Nanobody design against an excisionase family DNA binding protein

The target was a DNA binding domain protein of the excisionase family, from Coriobacteriia.

Target sequence: MSSVIEDLAALPRFLTVKETCAFLGVSASTVKRFVKSGDLRQWTPERGHRKITRDSVARLVGVDPACIPNRRKSTE

Starting nanobody, numbered sequentially rather than by an antibody scheme: QLQLVESGGGLVQAGGSLRLSCTASGSTSRSGWFRQGPGKEREFVAVISTSSGGTYYVDSVKGRFTISRDNAKNTLYLQMNSLKSEDTAVYYCAATLRPNTNYNYWGKGTRVTVSS

Predicted starting complex, target first:
Amino acid sequence: MSSVIEDLAALPRFLTVKETCAFLGVSASTVKRFVKSGDLRQWTPERGHRKITRDSVARLVGVDPACIPNRRKSTE
Amino acid sequence: QLQLVESGGGLVQAGGSLRLSCTASGSTSRSGWFRQGPGKEREFVAVISTSSGGTYYVDSVKGRFTISRDNAKNTLYLQMNSLKSEDTAVYYCAATLRPNTNYNYWGKGTRVTVSS
């Protein structure tokens, strides 16, 4: 089985809400609750849909973002 | 600063139940449970946000474990049902004082052994 660090490294640095739901296995409602508490961090670009930072997802599940490889390639 | 003390671990047969408790010496922002099985790395189990009540569980415990809090007592619970031998681990309570920070406060752990 892959570790949670490996799974996080395969994610983009900024996730859509859909990607966040898929990774955590939770509803958009649950994601919204964690955004409201500040435990998931939302970033809204000037154009496009709002995103959830991968760093906040990592912290939520007990992974220090500094431990995630910065240059993980999709074809690794 | 913040002190976390787990209790409720023990020996239980597969299919059985246990309830873990973790008493905090003060308020937390987010708190949760981690576990470390024999010869394995520590893994995330469940988390609850104090303010929003939002919860998240690792897939392997969904539907069997329930995390909850009693905010008046600063006490975190993990109800563990339908226990399996692979749930055998030392369970750690962990917490943060601020949102979106690493878990900086940890208990000493409580041992759960599930016999088949």

All structures and binding effects described here were computed, not measured.

The first candidate carried V47W+S49H+Y56F+N100D, and predicted affinity fell sharply. In the starting nanobody, V47, S49 and Y56 covered a hydrophobic patch formed by target L24, F34, L60 and V61, while N100 hydrogen-bonded to target D39 and R59. The candidate could not be placed reliably. Larger rings at 47 and 49 may have crowded the patch, but no single replacement could be blamed. The starting design remained the template, the best so far and the basis for the next candidate.

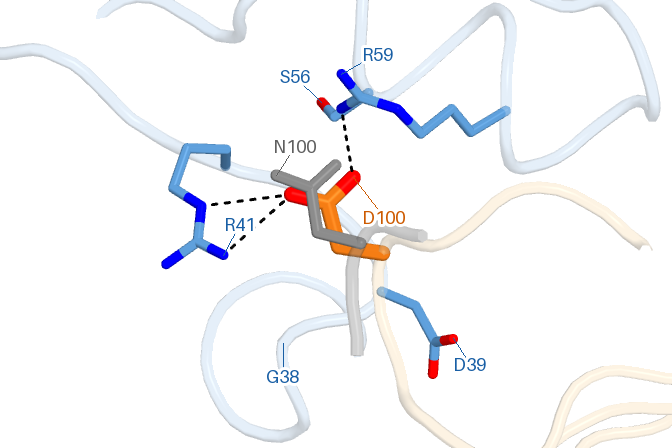
N100D near target D39, R41 and R59, with the old side chain gray, the new one orange and target residues blue. Dashes in these pictures mark polar contacts in a single prediction; the discussion ignores those that don't recur across predictions.

With G54A+Y103W, predicted affinity rose. Binder G54 had only grazed target R33 and F34, whereas the alanine methyl rested against both. W103 kept the tyrosine's contact with target G62 and its hydrogen bond to the L60 backbone, and added one to the R59 backbone. Either replacement could have outweighed the losses elsewhere, which included binder N100's bond to target D39. This candidate became the template.

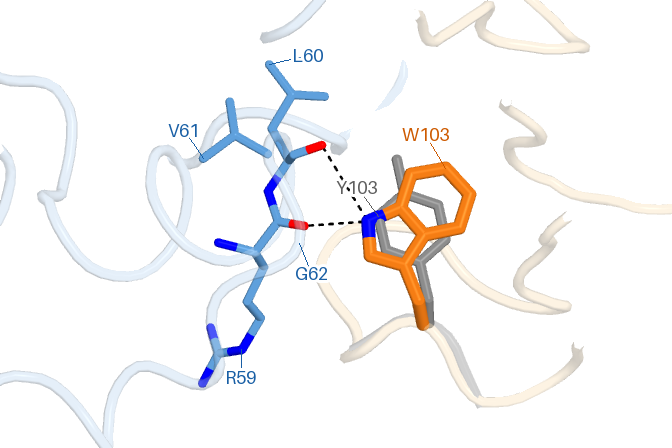
Y103W beside target R59, L60, V61 and G62.

S49T+S52G+T55S+N100D lowered predicted affinity. The aspartate looked well suited to its basic neighbours, trading a hydrogen bond to target R59 for salt bridges with R41 and R59. However, G52 gave up the serine's contact with target R33, T49 touched target F34 and S37 but lost the hydrogen bond to S37, and W103 lost its bond to target L60. Binder position 55 stayed peripheral. The salt bridges apparently did not cover these losses.

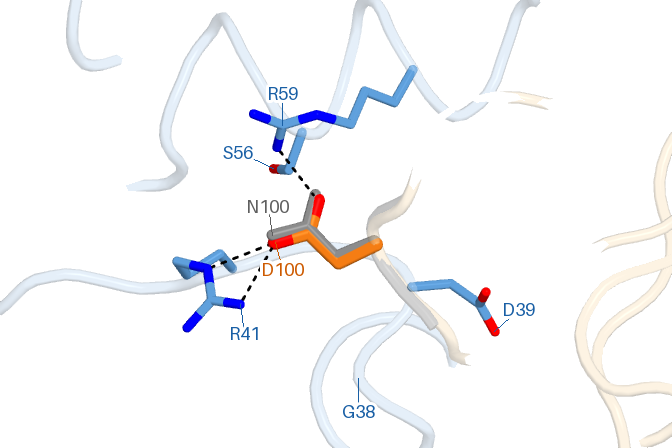
N100D with target D39, R41 and R59.

A54F alone produced a large fall in predicted affinity. Where alanine had fitted against target R33 and F34, phenylalanine left no dependable model of the complex. The space beside this target helix probably accommodated a methyl group but not a ring.

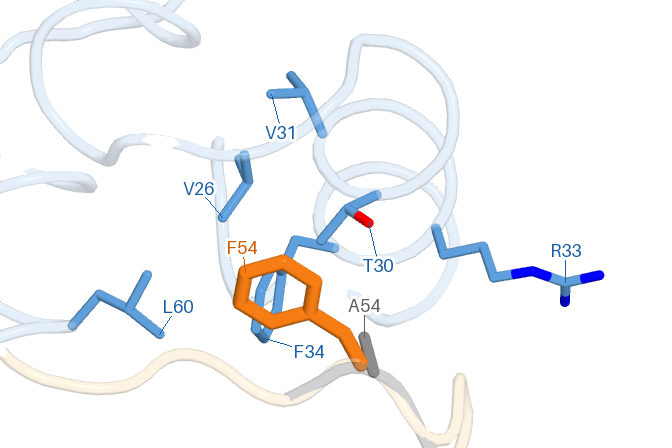
A54F laid onto the template's pose, near target T30, R33 and F34.

Predicted affinity also fell steeply for S29Y+A54F+N100D+T101S. In the template, S29 had no lasting contact, T101 only brushed target R59, and N100 hydrogen-bonded to that arginine. The candidate's binding mode was too uncertain to read. Since A54F had done similar damage by itself, the result said little about its companions.

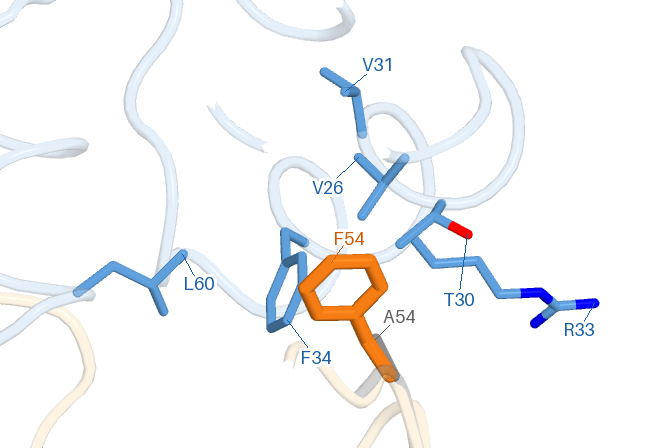
A54F from this candidate, overlaid on the template's pose beside target T30, R33 and F34.

S29L+N100Y left predicted affinity about the same. Y100 exchanged the asparagine's bond to target R59 for a main-chain hydrogen bond with G38 and lay against G38 and R41, while L29 just reached the target's S37 to D39 stretch. Elsewhere, binder K62 lost its bonds to the backbone of target L24 and G25, and Y56 lost touch with target V26. Gains and losses seemed to cancel, and the template was kept.

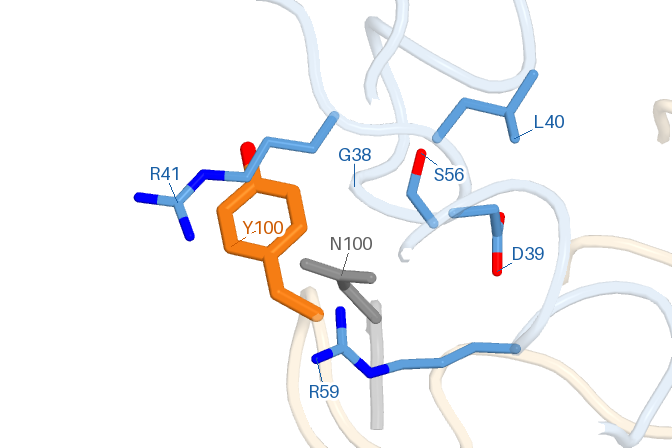
N100Y alongside target G38, R41 and R59.

The next candidate, Y56W, showed a large drop in predicted affinity. Tryptophan retained the tyrosine's contacts with target L24, V26, F34 and V61 and even added a hydrogen bond to the L24 backbone, though binder W103 lost its bond to target L60. The bulkier ring may have shifted the nanobody, but the contacts did not explain so large a fall.

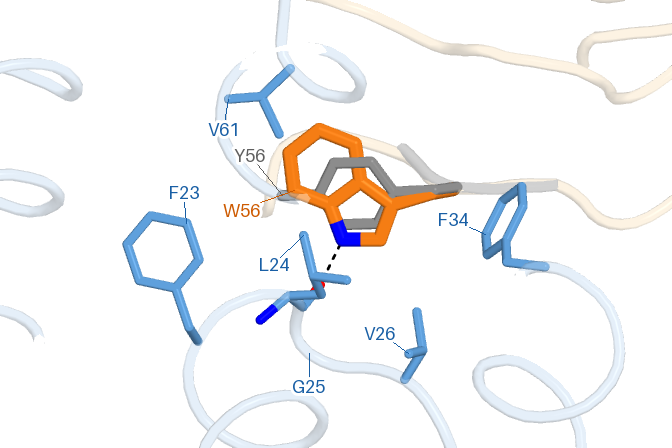
Y56W among target L24, V26, F34 and V61.

For S29L+S52T+G53Q+N100Y, predicted affinity rose. L29 and Y100 behaved as they had in the earlier neutral pairing, which pointed to S52T and G53Q as the difference. Serine 52 had simply touched target R33, whereas threonine hydrogen-bonded to its backbone and also reached K36 and S37 along the helix. Q53 made only a glancing contact with target R33, so threonine was the likelier contributor, although the two were not separated. All four replacements entered the template.

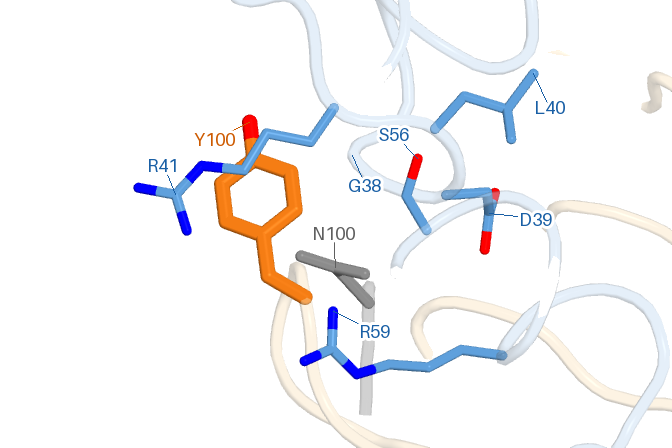
N100Y next to target G38, D39, R41 and R59.

S49G+T52S+Y56V+N102T sent predicted affinity far down. S52 lost the threonine's hold on the target helix, G49 largely withdrew from target F34, and V56 reached target V26 but no longer V61. T102 lacked the asparagine's hydrogen bonds to target R59 and D64. New bonds from binder T50 to target D39 evidently did not compensate for an interface thinned in several places at once.

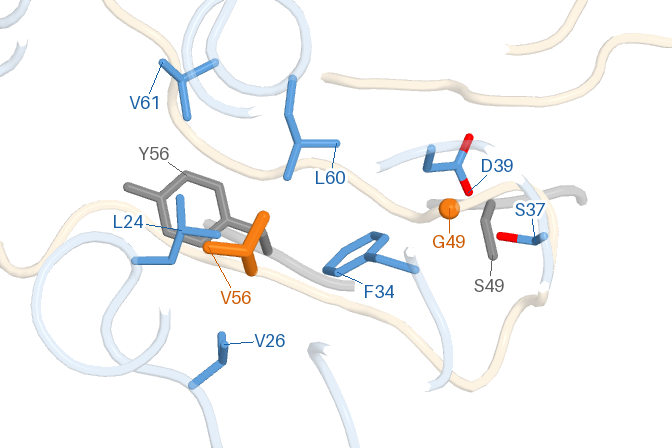
Y56V and S49G with target L24, V26, F34, D39 and V61.

Y56M raised predicted affinity. Tyrosine had contacted target L24, F34 and V61; methionine kept the first two and took up V26 and L60. Around it, the binder's own F34 met target V61, V47 met target F34, and K62 regained its bond to the target G25 backbone, although N102 lost its bond to target R59. A flexible, unbranched side chain probably followed this hydrophobic surface better than a rigid ring or a short valine. M56 was carried forward in the template.

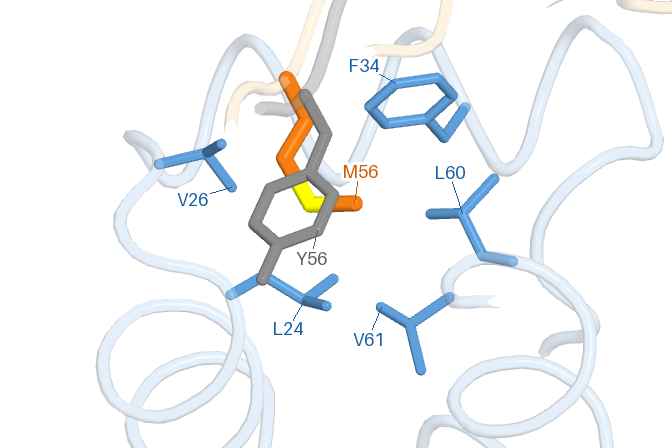
Y56M amid target L24, V26, F34, L60 and V61.

With A54D+T55G, predicted affinity fell heavily. A54 had sat against target R33 and F34, with T55 at the fringe of the interface, and no credible bound arrangement emerged once they were replaced. Burying a carboxylate beside target F34 may have been costly despite the nearby arginine, or glycine may have loosened the binder loop.

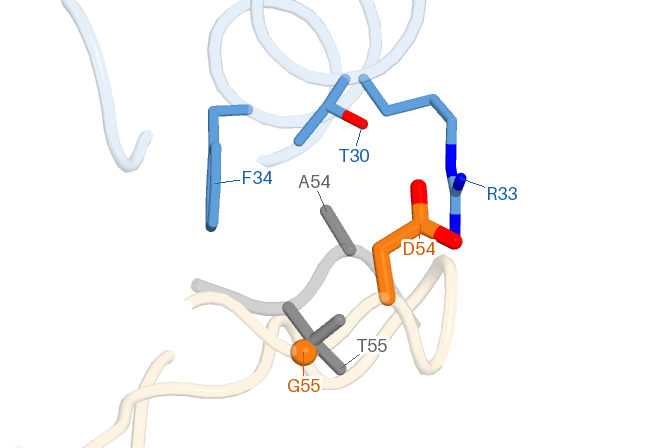
A54D+T55G superimposed on the template's pose, with target T30, R33 and F34.

T52R brought a fall in predicted affinity. Threonine had hydrogen-bonded to target R33 and nestled against K36 and S37, while arginine found no stable partner. A long, positively charged side chain was presumably a poor match for a helix face already bearing R33 and K36.

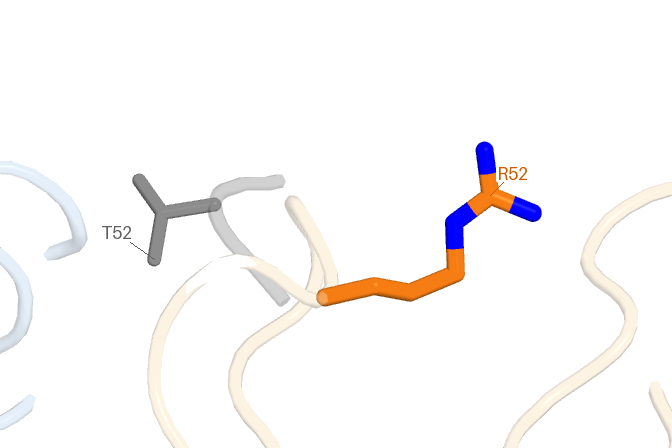
T52R, with the template laid onto the new pose and no target residue close enough to be drawn.

Predicted affinity dropped sharply with S49L. Leucine kept the serine's contact with target F34 and added D39, but its neighbours suffered: binder V47 came away from target F34 and L60, and T52 lost its bond to the target R33 backbone. The larger side chain seemed to wedge the surfaces apart.

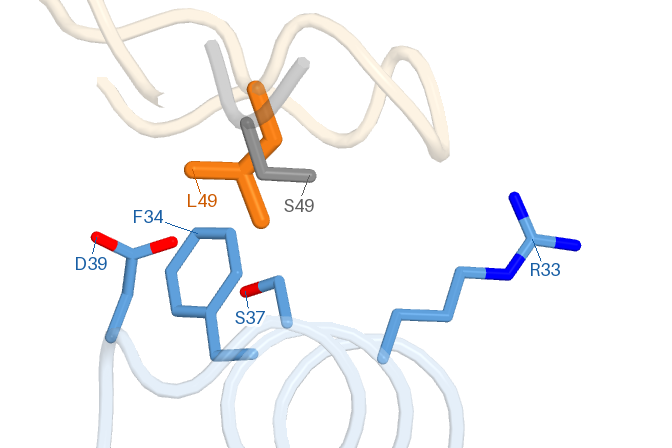
S49L near target R33, F34, S37 and D39.

A54W+N102G gave a steep fall in predicted affinity. The replacements removed the alanine's fit against target R33 and F34 and the asparagine that bonded to target D64, and the complex could not be modelled with confidence. The result echoed A54F and suggested crowding at 54, though N102G may have contributed.

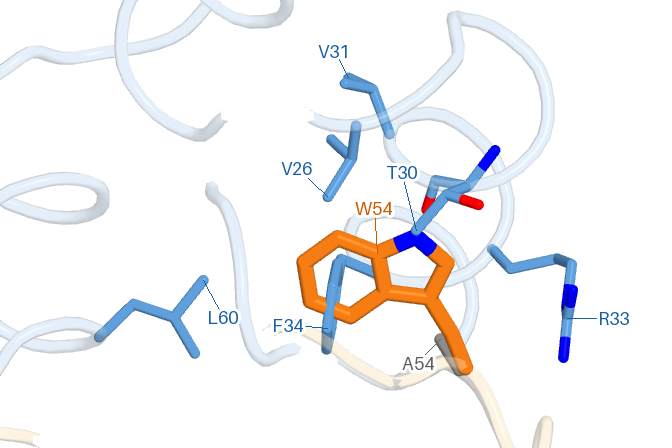
A54W placed on the template's pose, beside target T30, R33 and F34.

When N102W was tried, predicted affinity fell. Asparagine had touched target R59 and D64 and hydrogen-bonded to the latter. Tryptophan instead lay along the target loop from G62 to D64, without that bond or the R59 contact. The broader surface was apparently worth less than the polar interaction it displaced.

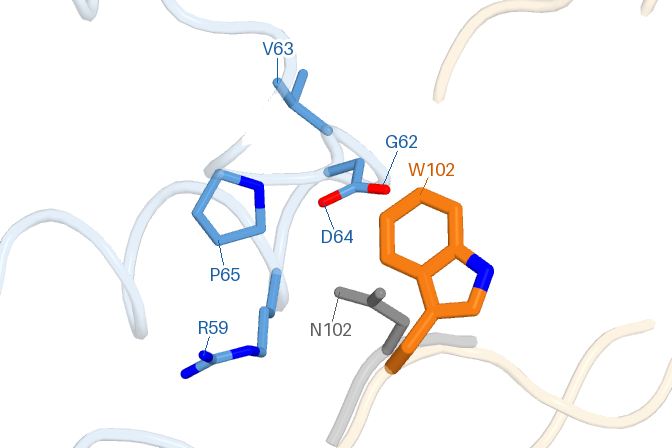
N102W with target R59, G62, V63 and D64.

T101S made no appreciable difference to predicted affinity. Both side chains merely skimmed target R59, so the threonine methyl probably did little at the interface. The template retained T101.

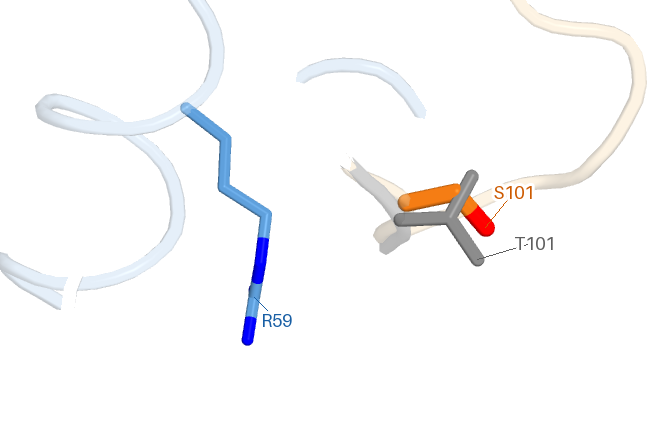
T101S beside target R59.

The candidate with L29R+T52S+P99H+T101Q fell in predicted affinity. H99 touched target G38 as proline had, Q101 stayed marginal, and R29 lost the leucine's faint contacts. The clearest change was at 52, where serine kept a bond from its own backbone to target R33 but lost the one to that residue's backbone, along with the K36 and S37 contacts. That made T52S a plausible cause, though it was not tested alone.

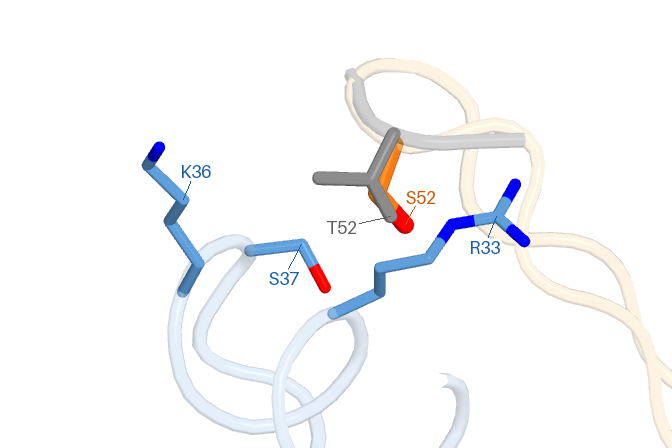
T52S with target R33, K36 and S37.

The best design overall was therefore the template established by Y56M. It carried S29L+S52T+G53Q+G54A+Y56M+N100Y+Y103W, its interface was confidently modelled, and its predicted affinity stood far above that of the starting nanobody.

Final sequence: QLQLVESGGGLVQAGGSLRLSCTASGSTLRSGWFRQGPGKEREFVAVISTSTQATMYVDSVKGRFTISRDNAKNTLYLQMNSLKSEDTAVYYCAATLRPYTNWNYWGKGTRVTVSS

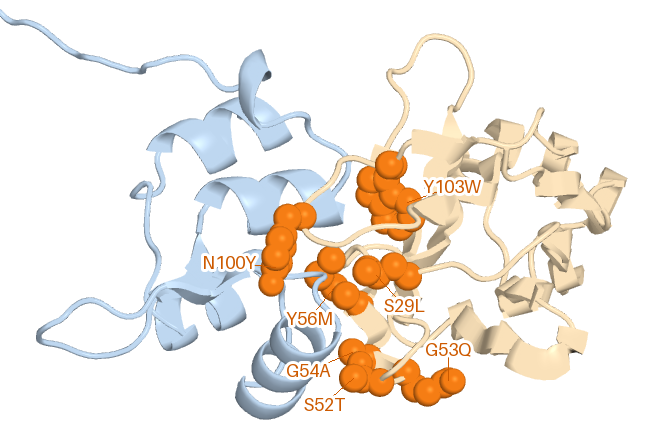
The whole final complex, with the target pale blue, the binder pale orange and side chains that differ from the start as orange spheres.

Taken together, the predictions favored a binder that covered the hydrophobic patch of target L24, V26, F34, L60 and V61 without overfilling it. Binder F34, F44, V47 and S49 provided that cover, with a flexible methionine preferred at 56. Against the target helix from R33 to S37, they favored compact side chains: a hydrogen-bonding threonine at 52 and alanine at 54, although alanine's benefit was never separated from that of W103.

Polar contacts completed the modelled interface. Binder R30 formed a salt bridge with target D39, N102 bonded to target D64, and K62, Y100 and W103 bonded to the target backbone at G25, at G38, and at R59 and L60, respectively. The predictions argued most clearly against bulk at 49 and 54, tryptophan at 56 or 102, and arginine at 52. Aspartate at 54 or 100 appeared only in combinations whose predicted affinity fell, which was weaker evidence. Extra contacts at one position were a poor guide unless the neighbouring contacts were considered too.